The methionine that opens the target's chain is itself part of the binding site, lying near a helix that offers both greasy and acidic side chains. The target is a short chain dehydrogenase-like domain-containing protein from Erythrobacteraceae, and the binder is a nanobody, a small antibody domain that usually grips with three loops, CDR1, CDR2 and CDR3. Every pose and every binding outcome below was computed from models of the two proteins together, and nothing was measured. Numbering is sequential along each chain.

Target sequence: MNNALVEVTGLPAAPIDAAAAFHRDFVDQIRRYAREGDVVVVFDHADHDHRAWRLAAVQELAREAAPHRVNGVEGEDVQQVSETLFYLQSASGVTGQLLELARTSD

Starting nanobody: EVQLVESGGGLVQPGGSLRLSCVGSGRTYLITYMGWYRQAPGQEPEFLARITSNGDTNYADSVKGRFTISRDLAKSTVYLQMDYLKPEDTAVYYCNAGLFRSTDDAWGQGTQVTVSS

Computed backbone of the complex, before any changes:
Amino acid sequence: MNNALVEVTGLPAAPIDAAAAFHRDFVDQIRRYAREGDVVVVFDHADHDHRAWRLAAVQELAREAAPHRVNGVEGEDVQQVSETLFYLQSASGVTGQLLELARTSD
Amino acid sequence: EVQLVESGGGLVQPGGSLRLSCVGSGRTYLITYMGWYRQAPGQEPEFLARITSNGDTNYADSVKGRFTISRDLAKSTVYLQMDYLKPEDTAVYYCNAGLFRSTDDAWGQGTQVTVSS
């Protein structure tokens, strides 16, 4: 393993509450991992109302983590996430991004 | 497409120490955890320790307090520090890795540890 993968689940439905829970339950561990290497935060897809707080959080974590990278991915599909992780490994200048993957049908 | 190679096994006296290493190569960005198992001749494989990409560790009760798992993310490497070794620790030690949302783990070839006078 050459990066930390943080899967974010169990957040409340309302964006304000989800943002609060993310900062309470995930941010400190992400900061610890970012001292050791790059971090990818994996979110499930959510309503568009969540994008602003997710992007802001990822950007702030990335700024603090430099020269290590912090990026976010929104998606559930194993193949799409795997392809995105491969891209991020080779894209050394990419940090502070929130990459929304294609939604999969049921 | 993840390959694991163990090293550091050998012959050691009772009470001694060894440090095993396991180096991952290939698609190591998919690794979510790495761990150690051992198998003695005629025995079932035994879980020893696991460390997640998040740094969380788990140990089998049989080795807790004597074995320590650690990692180096930059090198895609995990270590097993084994202290106070006993003849009962004699086995082939295997490294494994869990892959992102996969049911199949990657496995190394194993390294022999022999604890004997």

Modelling found no convincing way to dock the starting nanobody, so its contacts can't be described. Each variant below was built on the incumbent, meaning the best design up to that point. It's worth guessing each outcome from the chemistry before reading on.

The first variant carried L to S at position 30, in CDR1. The predicted outcome of that substitution was a gain in binding to the target, so S30 was carried forward. A believable pose now appeared, with the binder's S30 only lightly touching the target's S82 and L85. Serine is smaller and more polar than leucine, which may suit this spot, but with no earlier pose to compare, the contacts can't show why it helped.

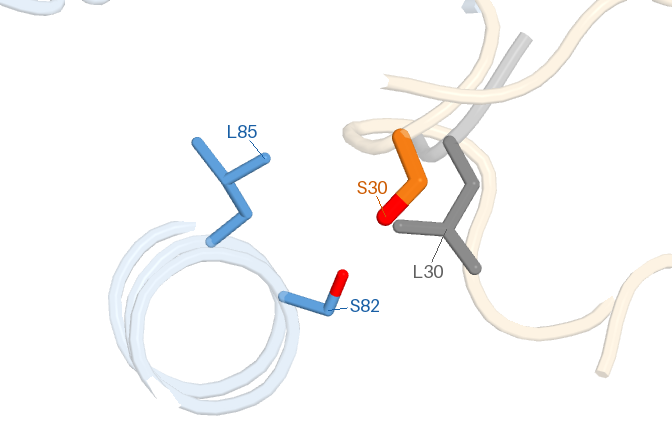
Close-up of L to S at position 30, with the old side chain in gray, the new one in orange and the target's S82 and L85 in blue. In every panel, a dashed line is a polar contact in that particular model; the text counts only contacts that most of the models share.

Next came S to T at the same position 30, a change of one extra methyl group. Tagged with it, the binder was predicted to bind the target far less readily, and S30 stayed. The light touch on the target's S82 and L85 was gone, because the model no longer settled on a trustworthy pose. Such slight contacts don't explain so large a drop.

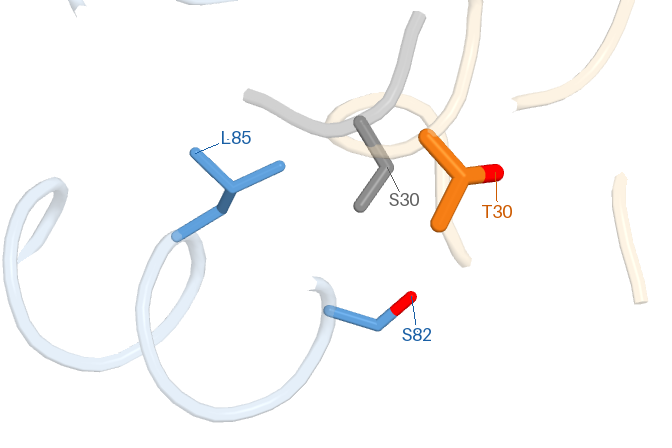
Close-up of S to T at position 30, with the target's S82 and L85.

Two residues earlier in CDR1, another variant made the substitution T to W at position 28. The binder bearing it was predicted to stick to the target much worse than the incumbent, so T28 was kept. In the incumbent, T28 hydrogen-bonded to the target's N2 through its side chain and to Q89 through its backbone. With W28 the docking became unreliable. Tryptophan is far bulkier and lacks threonine's hydroxyl, a likely reason for the loss.

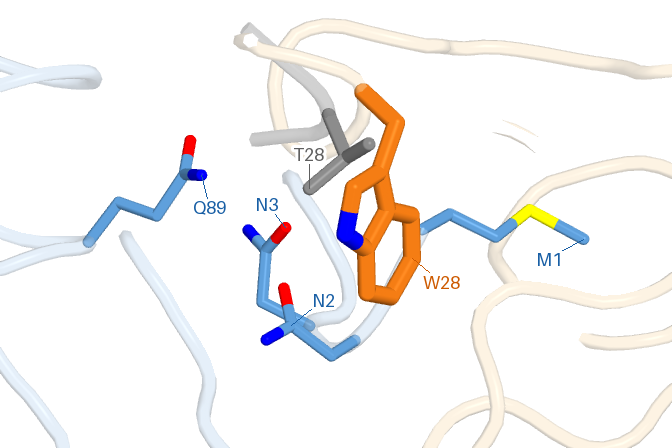
Close-up of T to W at position 28, laid onto the earlier design's pose, with the target's M1, N2, N3 and Q89.

A four-part variant combined Y to L at position 29, I to L at position 31, S to T at position 53 and F to L at position 100. Together they were predicted to render the binder much less sticky toward the target, and none was kept. The incumbent's Y29 packed against the target's N2, N3, V40, L85, L88 and Q89, and hydrogen-bonded to D38 and R69. I31 rested on M1, S53 in CDR2 lightly met M1, N3, A4 and L5, and F100 in CDR3 covered L5, E7 and V81. The new pose was not dependable. Leucine can't replace tyrosine's hydroxyl, which may have mattered, but the four changes can't be separated.

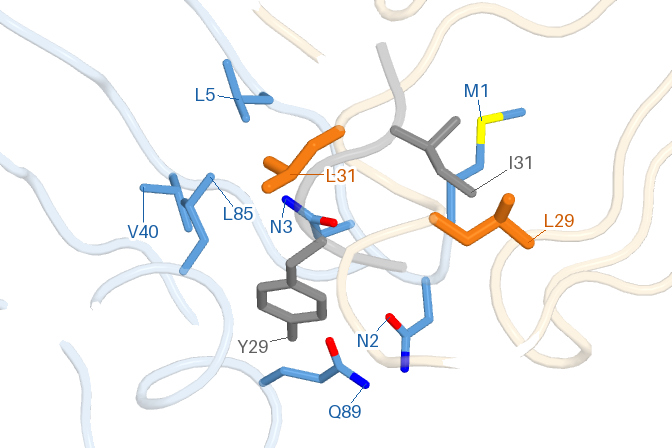
Close-up of Y to L at position 29 and I to L at position 31, laid onto the earlier design's pose, with the target's M1, N2, N3, L5, V40, L85 and Q89.

Another combination joined G to Y at position 26, T to N at position 28, Y to H at position 29 and S to G at position 53. This variant bound the target much worse, probably, and the incumbent stood. Before the change, the backbones of G26, T28 and Y29 all hydrogen-bonded to the target's Q89, Y29 also filled its mostly greasy surroundings, and S53 made its light contacts. No solid pose remained afterwards. Histidine is smaller and more polar than tyrosine, so weaker packing is one plausible cause among several.

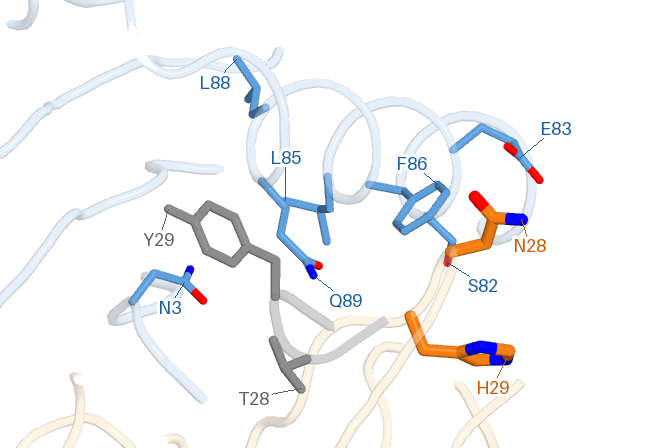
Close-up of Y to H at position 29 and T to N at position 28, laid onto the earlier design's pose, with the target's N3, S82, E83, L85, F86, L88 and Q89.

A smaller pair followed: S to T at position 53 and R to Q at position 101. The predicted outcome of these substitutions was a large loss of binding to the target, and both were dropped. The incumbent's R101, in CDR3, formed a salt bridge with the target's E7, hydrogen-bonded to the backbone of E76 and leaned on V78. Glutamine is neutral and can't form that salt bridge, which probably hurt. Still, S53 changed too, and the model gave no reliable pose to inspect.

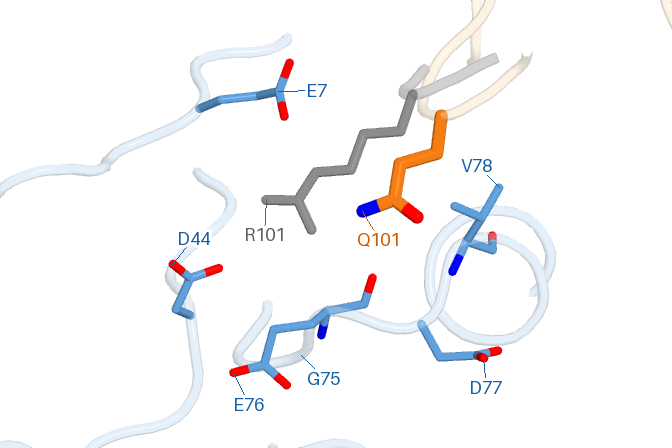
Close-up of R to Q at position 101, laid onto the earlier design's pose, with the target's E7, D44, G75, E76, D77 and V78.

The next set was R to Y at position 27, Y to H at position 29, M to F at position 34 and F to Y at position 100. Tagged with all four, the binder was predicted to bind the target far less readily, so the incumbent was unchanged. Its R27 had paired with the target's E83 and packed on F86, while M34 sat against M1. Y29 and F100 made the contacts already described. Tyrosine carries no positive charge to pair with E83, a possible cost, but the blame can't be divided and the pose was lost.

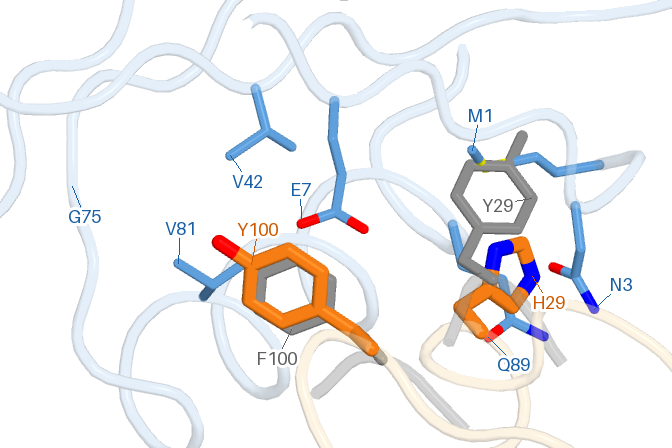
Close-up of Y to H at position 29 and F to Y at position 100, with the target's M1, N3, E7, V42, G75, V81 and Q89.

One of those substitutions then appeared alone: F to Y at position 100. The binder bearing it was predicted to stick to the target better than the incumbent, and Y100 was carried forward. Where F100 had packed on the target's L5, E7 and V81, Y100 kept those contacts and added V78 and L85. R101 lost its hydrogen bond to the backbone of E76. The wider packing of a ring that is still aromatic probably outweighed that.

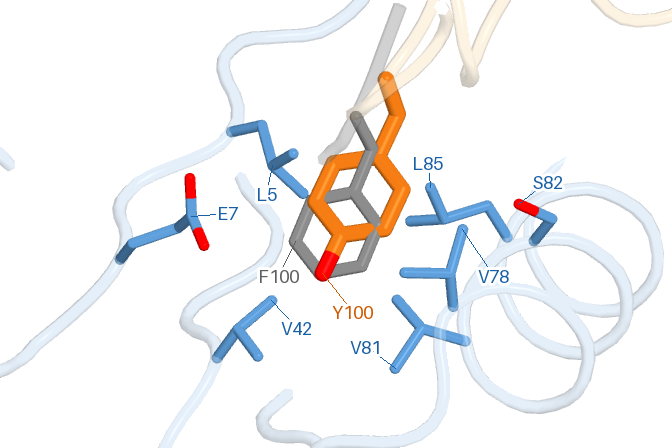
Close-up of F to Y at position 100, with the target's L5, E7, V42, V78, V81, S82 and L85.

With Y100 in place, a variant paired T to V at position 52 with Y to G at position 100. The two were predicted to render the binder much less sticky toward the target, and neither was kept. T52, in CDR2, had only brushed the target's M1, whereas Y100 packed on L5, E7, V78, V81 and L85. Glycine has no side chain to cover that patch, the likelier source of the loss, though the pair wasn't split and no firm pose emerged.

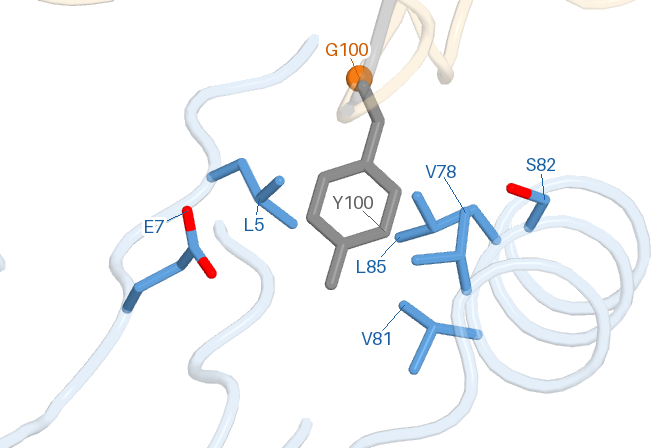
Close-up of Y to G at position 100, laid onto the earlier design's pose, with the target's L5, E7, V78, V81, S82 and L85.

The same position was tested by itself with Y to T at position 100. This variant bound the target much worse, probably, and Y100 stayed. Threonine keeps a hydroxyl but has no aromatic ring, so it likely offered too little surface to the target's L5, V78, V81 and L85. The model could not place it convincingly.

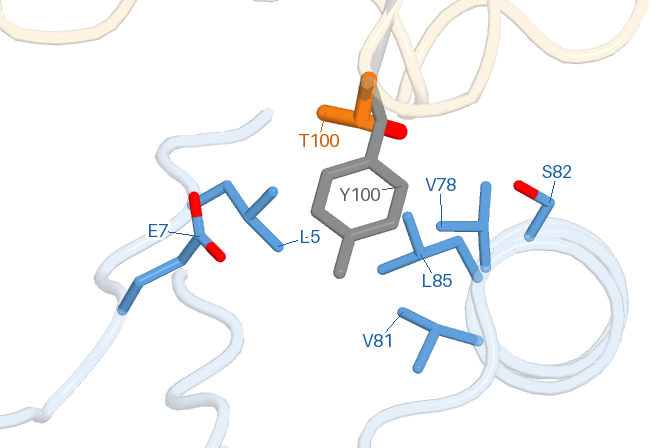
Close-up of Y to T at position 100, laid onto the earlier design's pose, with the target's L5, E7, V78, V81, S82 and L85.

Then came N to V at position 54 together with T to S at position 103. The predicted outcome was a gain in binding to the target, and both were carried forward. N54, in CDR2, had hydrogen-bonded to the target's Y33 and packed on it; V54 kept only the packing. Position 103, in CDR3, had no steady contact before or after. Elsewhere, S53 gained a hydrogen bond to the backbone of L5, S76 now packed on N2, and Y29 stopped packing on D38. Valine's greasier side chain may suit the face of Y33, but the two substitutions weren't tested apart.

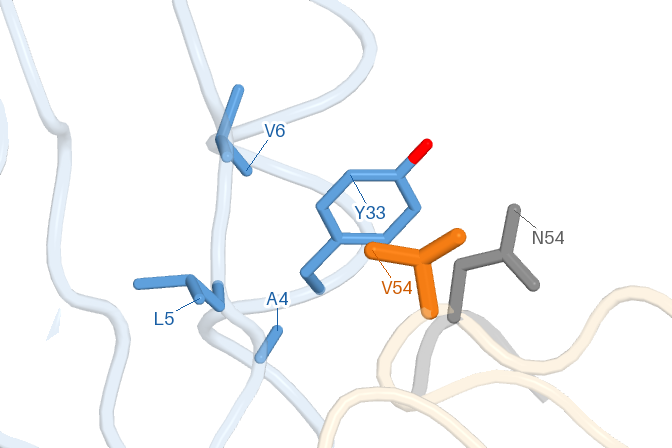
Close-up of N to V at position 54, with the target's A4, L5, V6 and Y33.

A further variant held G to A at position 26, Y to E at position 29, I to L at position 51 and R to K at position 101. Tagged with these, the binder was predicted to bind the target far less readily, and the incumbent held. I51 had barely met the target's M1, and R101 had its salt bridge with E7 and packing on V78. At position 29, glutamate would swap an aromatic ring for a negative charge near the target's D38, a probable problem. The combination leaves that unproven, and the pose was not credible.

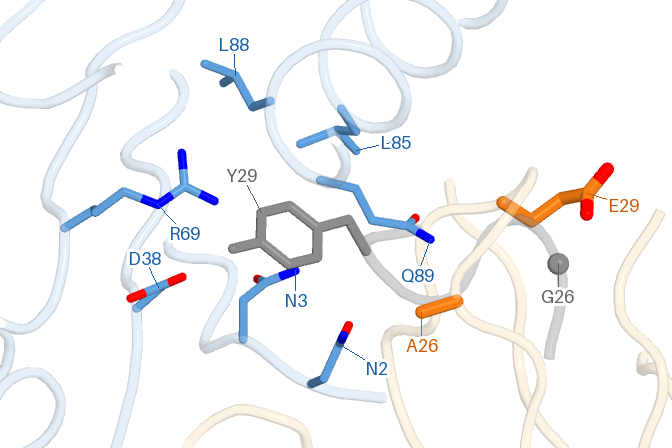
Close-up of Y to E at position 29 and G to A at position 26, laid onto the earlier design's pose, with the target's N2, N3, D38, R69, L85, L88 and Q89.

A single substitution put a similar question: Y to D at position 29. The binder bearing it was predicted to stick to the target much worse than the incumbent, so Y29 remained. Here the drop belongs to this position alone. Aspartate is small and negatively charged, so it likely couldn't replace the ring's packing on the target's V40, L85 and L88. The model again failed to commit to a pose.

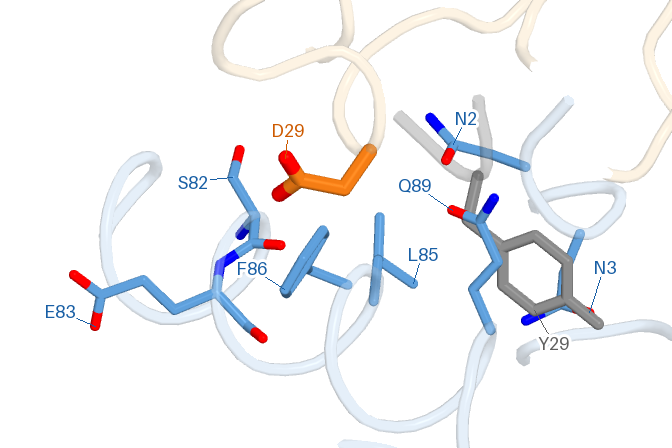
Close-up of Y to D at position 29, with the target's N2, N3, S82, E83, L85, F86 and Q89.

The following variant combined T to V at position 32, R to K at position 101, D to N at position 104 and D to E at position 105. Together they were predicted to render the binder stickier toward the target, and all four were carried forward. V32 touched the target's M1 and L5 as faintly as T32 had. K101 kept both the salt bridge with E7 and the packing on V78, as expected when one positive charge replaces another. Positions 104 and 105 had no steady contact either way. T28 gained a backbone-to-backbone hydrogen bond with N2 and packed on it, while L73 gained a backbone hydrogen bond to N2 and lost its packing on E36. Which substitution brought the gain is unknown.

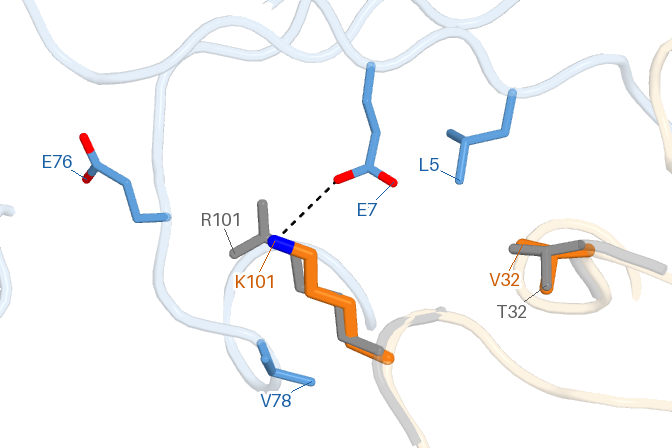
Close-up of R to K at position 101 and T to V at position 32, with the target's L5, E7, E76 and V78.

Built on that design, another variant carried Y to R at position 29, S to N at position 30, V to M at position 54 and Y to F at position 100. It bound the target much worse, probably, and nothing was kept. Y29 now also had a backbone hydrogen bond to the target's N3, alongside its earlier contacts, while V54 still packed on Y33. Arginine would bring a positive charge close to the target's R69, a likely difficulty, but four changes were mixed and no sound pose was left.

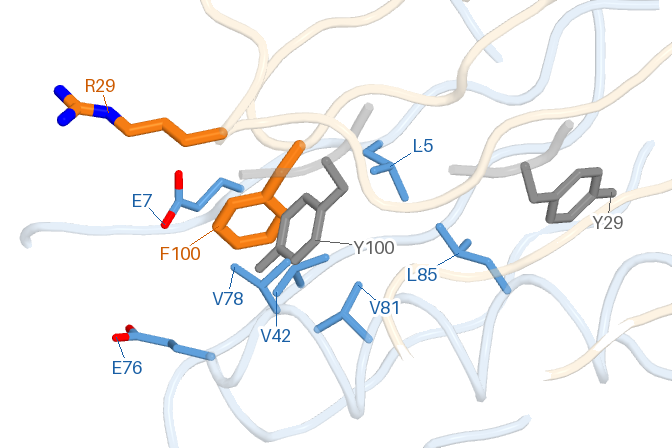
Close-up of Y to F at position 100 and Y to R at position 29, with the target's L5, E7, V42, E76, V78, V81 and L85.

Two neighbors in CDR1 changed next: I to Y at position 31 and V to W at position 32. The predicted outcome of the pair was a large loss of binding to the target, and both were rejected. I31 had packed on the target's M1, and V32 had grazed M1 and L5. Both newcomers are much bulkier, so crowding is a reasonable guess, although the uncertain pose can't confirm it.

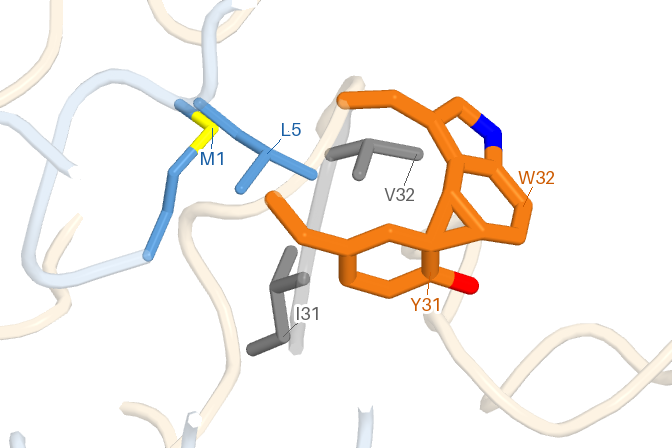
Close-up of V to W at position 32 and I to Y at position 31, laid onto the earlier design's pose, with the target's M1 and L5.

Another variant brought T to N at position 28, Y to S at position 29, S to R at position 53 and V to Y at position 54. Tagged with them, the binder was predicted to bind the target far less readily, and the incumbent survived. At stake were T28's bonds to the target's N2 and Q89, Y29's broad packing, S53's contacts with M1 and the backbone of L5, and V54's packing on Y33. Serine can't supply the aromatic bulk of tyrosine, a likely part of the loss. The model offered no clear pose for dividing up the rest.

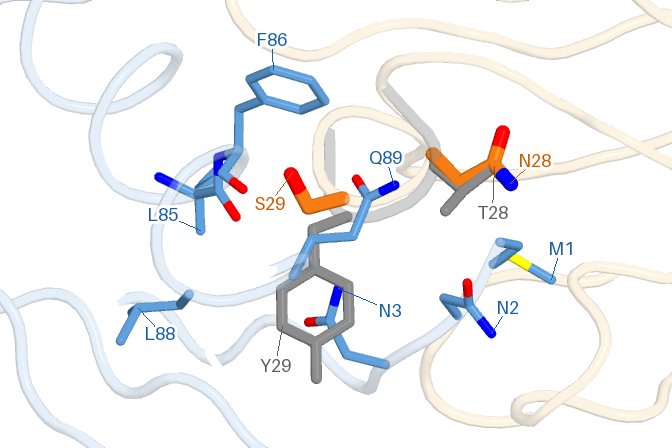
Close-up of Y to S at position 29 and T to N at position 28, laid onto the earlier design's pose, with the target's M1, N2, N3, L85, F86, L88 and Q89.

A variant with Y to G at position 29, S to N at position 30, I to L at position 31 and I to D at position 51 came after that. The binder bearing these was predicted to stick to the target worse than the incumbent, a plain loss rather than a large one, and none was kept. This time the pose held. G29 kept its backbone hydrogen bonds to the target's N3 and Q89 but lost all side-chain contact. N30 gained hydrogen bonds to the backbone of S82 and F86 and packed on L85. L31 still packed on M1, and D51 still barely met it. L73 regained packing on E36, T28 lost its side-chain bond to N2 and its packing there, and R71 no longer packed on M1. The missing tyrosine side chain probably cost more than N30 returned.

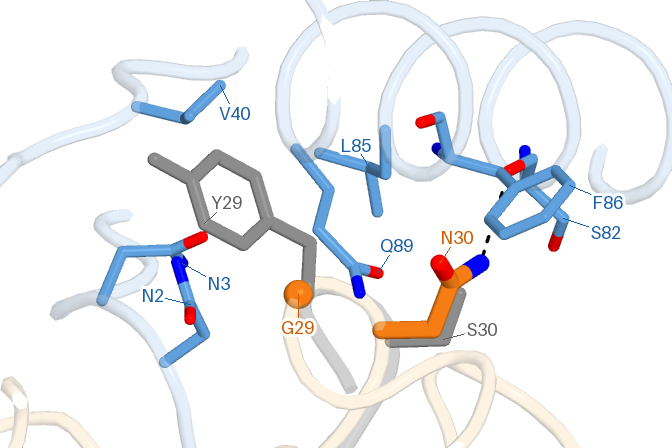
Close-up of Y to G at position 29 and S to N at position 30, with the target's N2, N3, V40, S82, L85, F86 and Q89.

One more pair was tried: M to V at position 34 and S to Y at position 53. They were predicted to render the binder much less sticky toward the target, and both were discarded. M34 had packed on the target's M1, and S53 had touched M1 while hydrogen-bonding to the backbone of L5. Tyrosine is much larger than serine, so a poor fit at position 53 is plausible, but the smaller V34 may have contributed and the pose gave no firm evidence.

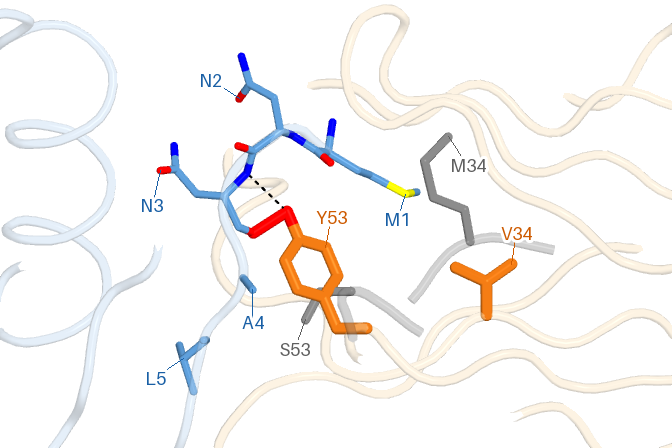
Close-up of S to Y at position 53 and M to V at position 34, with the target's M1, N2, N3, A4 and L5.

The overall best was therefore the design that took on V32, K101, N104 and E105, on top of S30, Y100, V54 and S103. It was predicted to bind far better than the starting nanobody, with a convincing modelled pose.

Final nanobody: EVQLVESGGGLVQPGGSLRLSCVGSGRTYSIVYMGWYRQAPGQEPEFLARITSVGDTNYADSVKGRFTISRDLAKSTVYLQMDYLKPEDTAVYYCNAGLYKSSNEAWGQGTQVTVSS

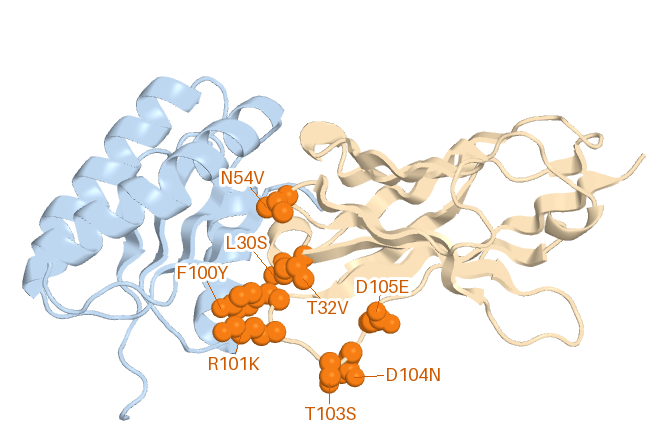
The whole final complex, with the target in pale blue, the binder in pale orange and the side chains that differ from the start as orange spheres.

So what does this target want? The predictions favor a tyrosine at binder position 29, where the ring meets the target's V40, L85 and L88 and the side chain also bonds to D38 and R69. Every replacement there did worse, though only aspartate was tested alone. At position 100 they favor tyrosine over phenylalanine for covering L5, V78, V81 and L85, and they disfavor threonine; glycine also failed, but in company.

Position 28 favors threonine, which bonds to N2 and Q89, and tryptophan is best avoided. Position 30 favors serine over leucine or threonine, for reasons the contacts leave open. Position 101 appears to want a positive charge facing E7: arginine and lysine both kept the salt bridge, while neutral glutamine failed alongside another change. R27 seems to play a similar role opposite E83, with weaker evidence, since its only replacement came in a group.

Around the target's M1, the predictions favor keeping I31, M34 and a small S53. Bulky residues at 31 and 53 went with large losses, but never alone. V54 looks suited to packing on Y33, though its gain was shared with S103. The framework residues R71, L73 and S76 also help hold the target's first residues and E36 in the final model, and none of them was varied. In short, the modelling favors aromatic rings at 29 and 100, positive charges facing the acidic residues and compact side chains at 28, 30 and 53, and it warns against putting a negative charge at 29.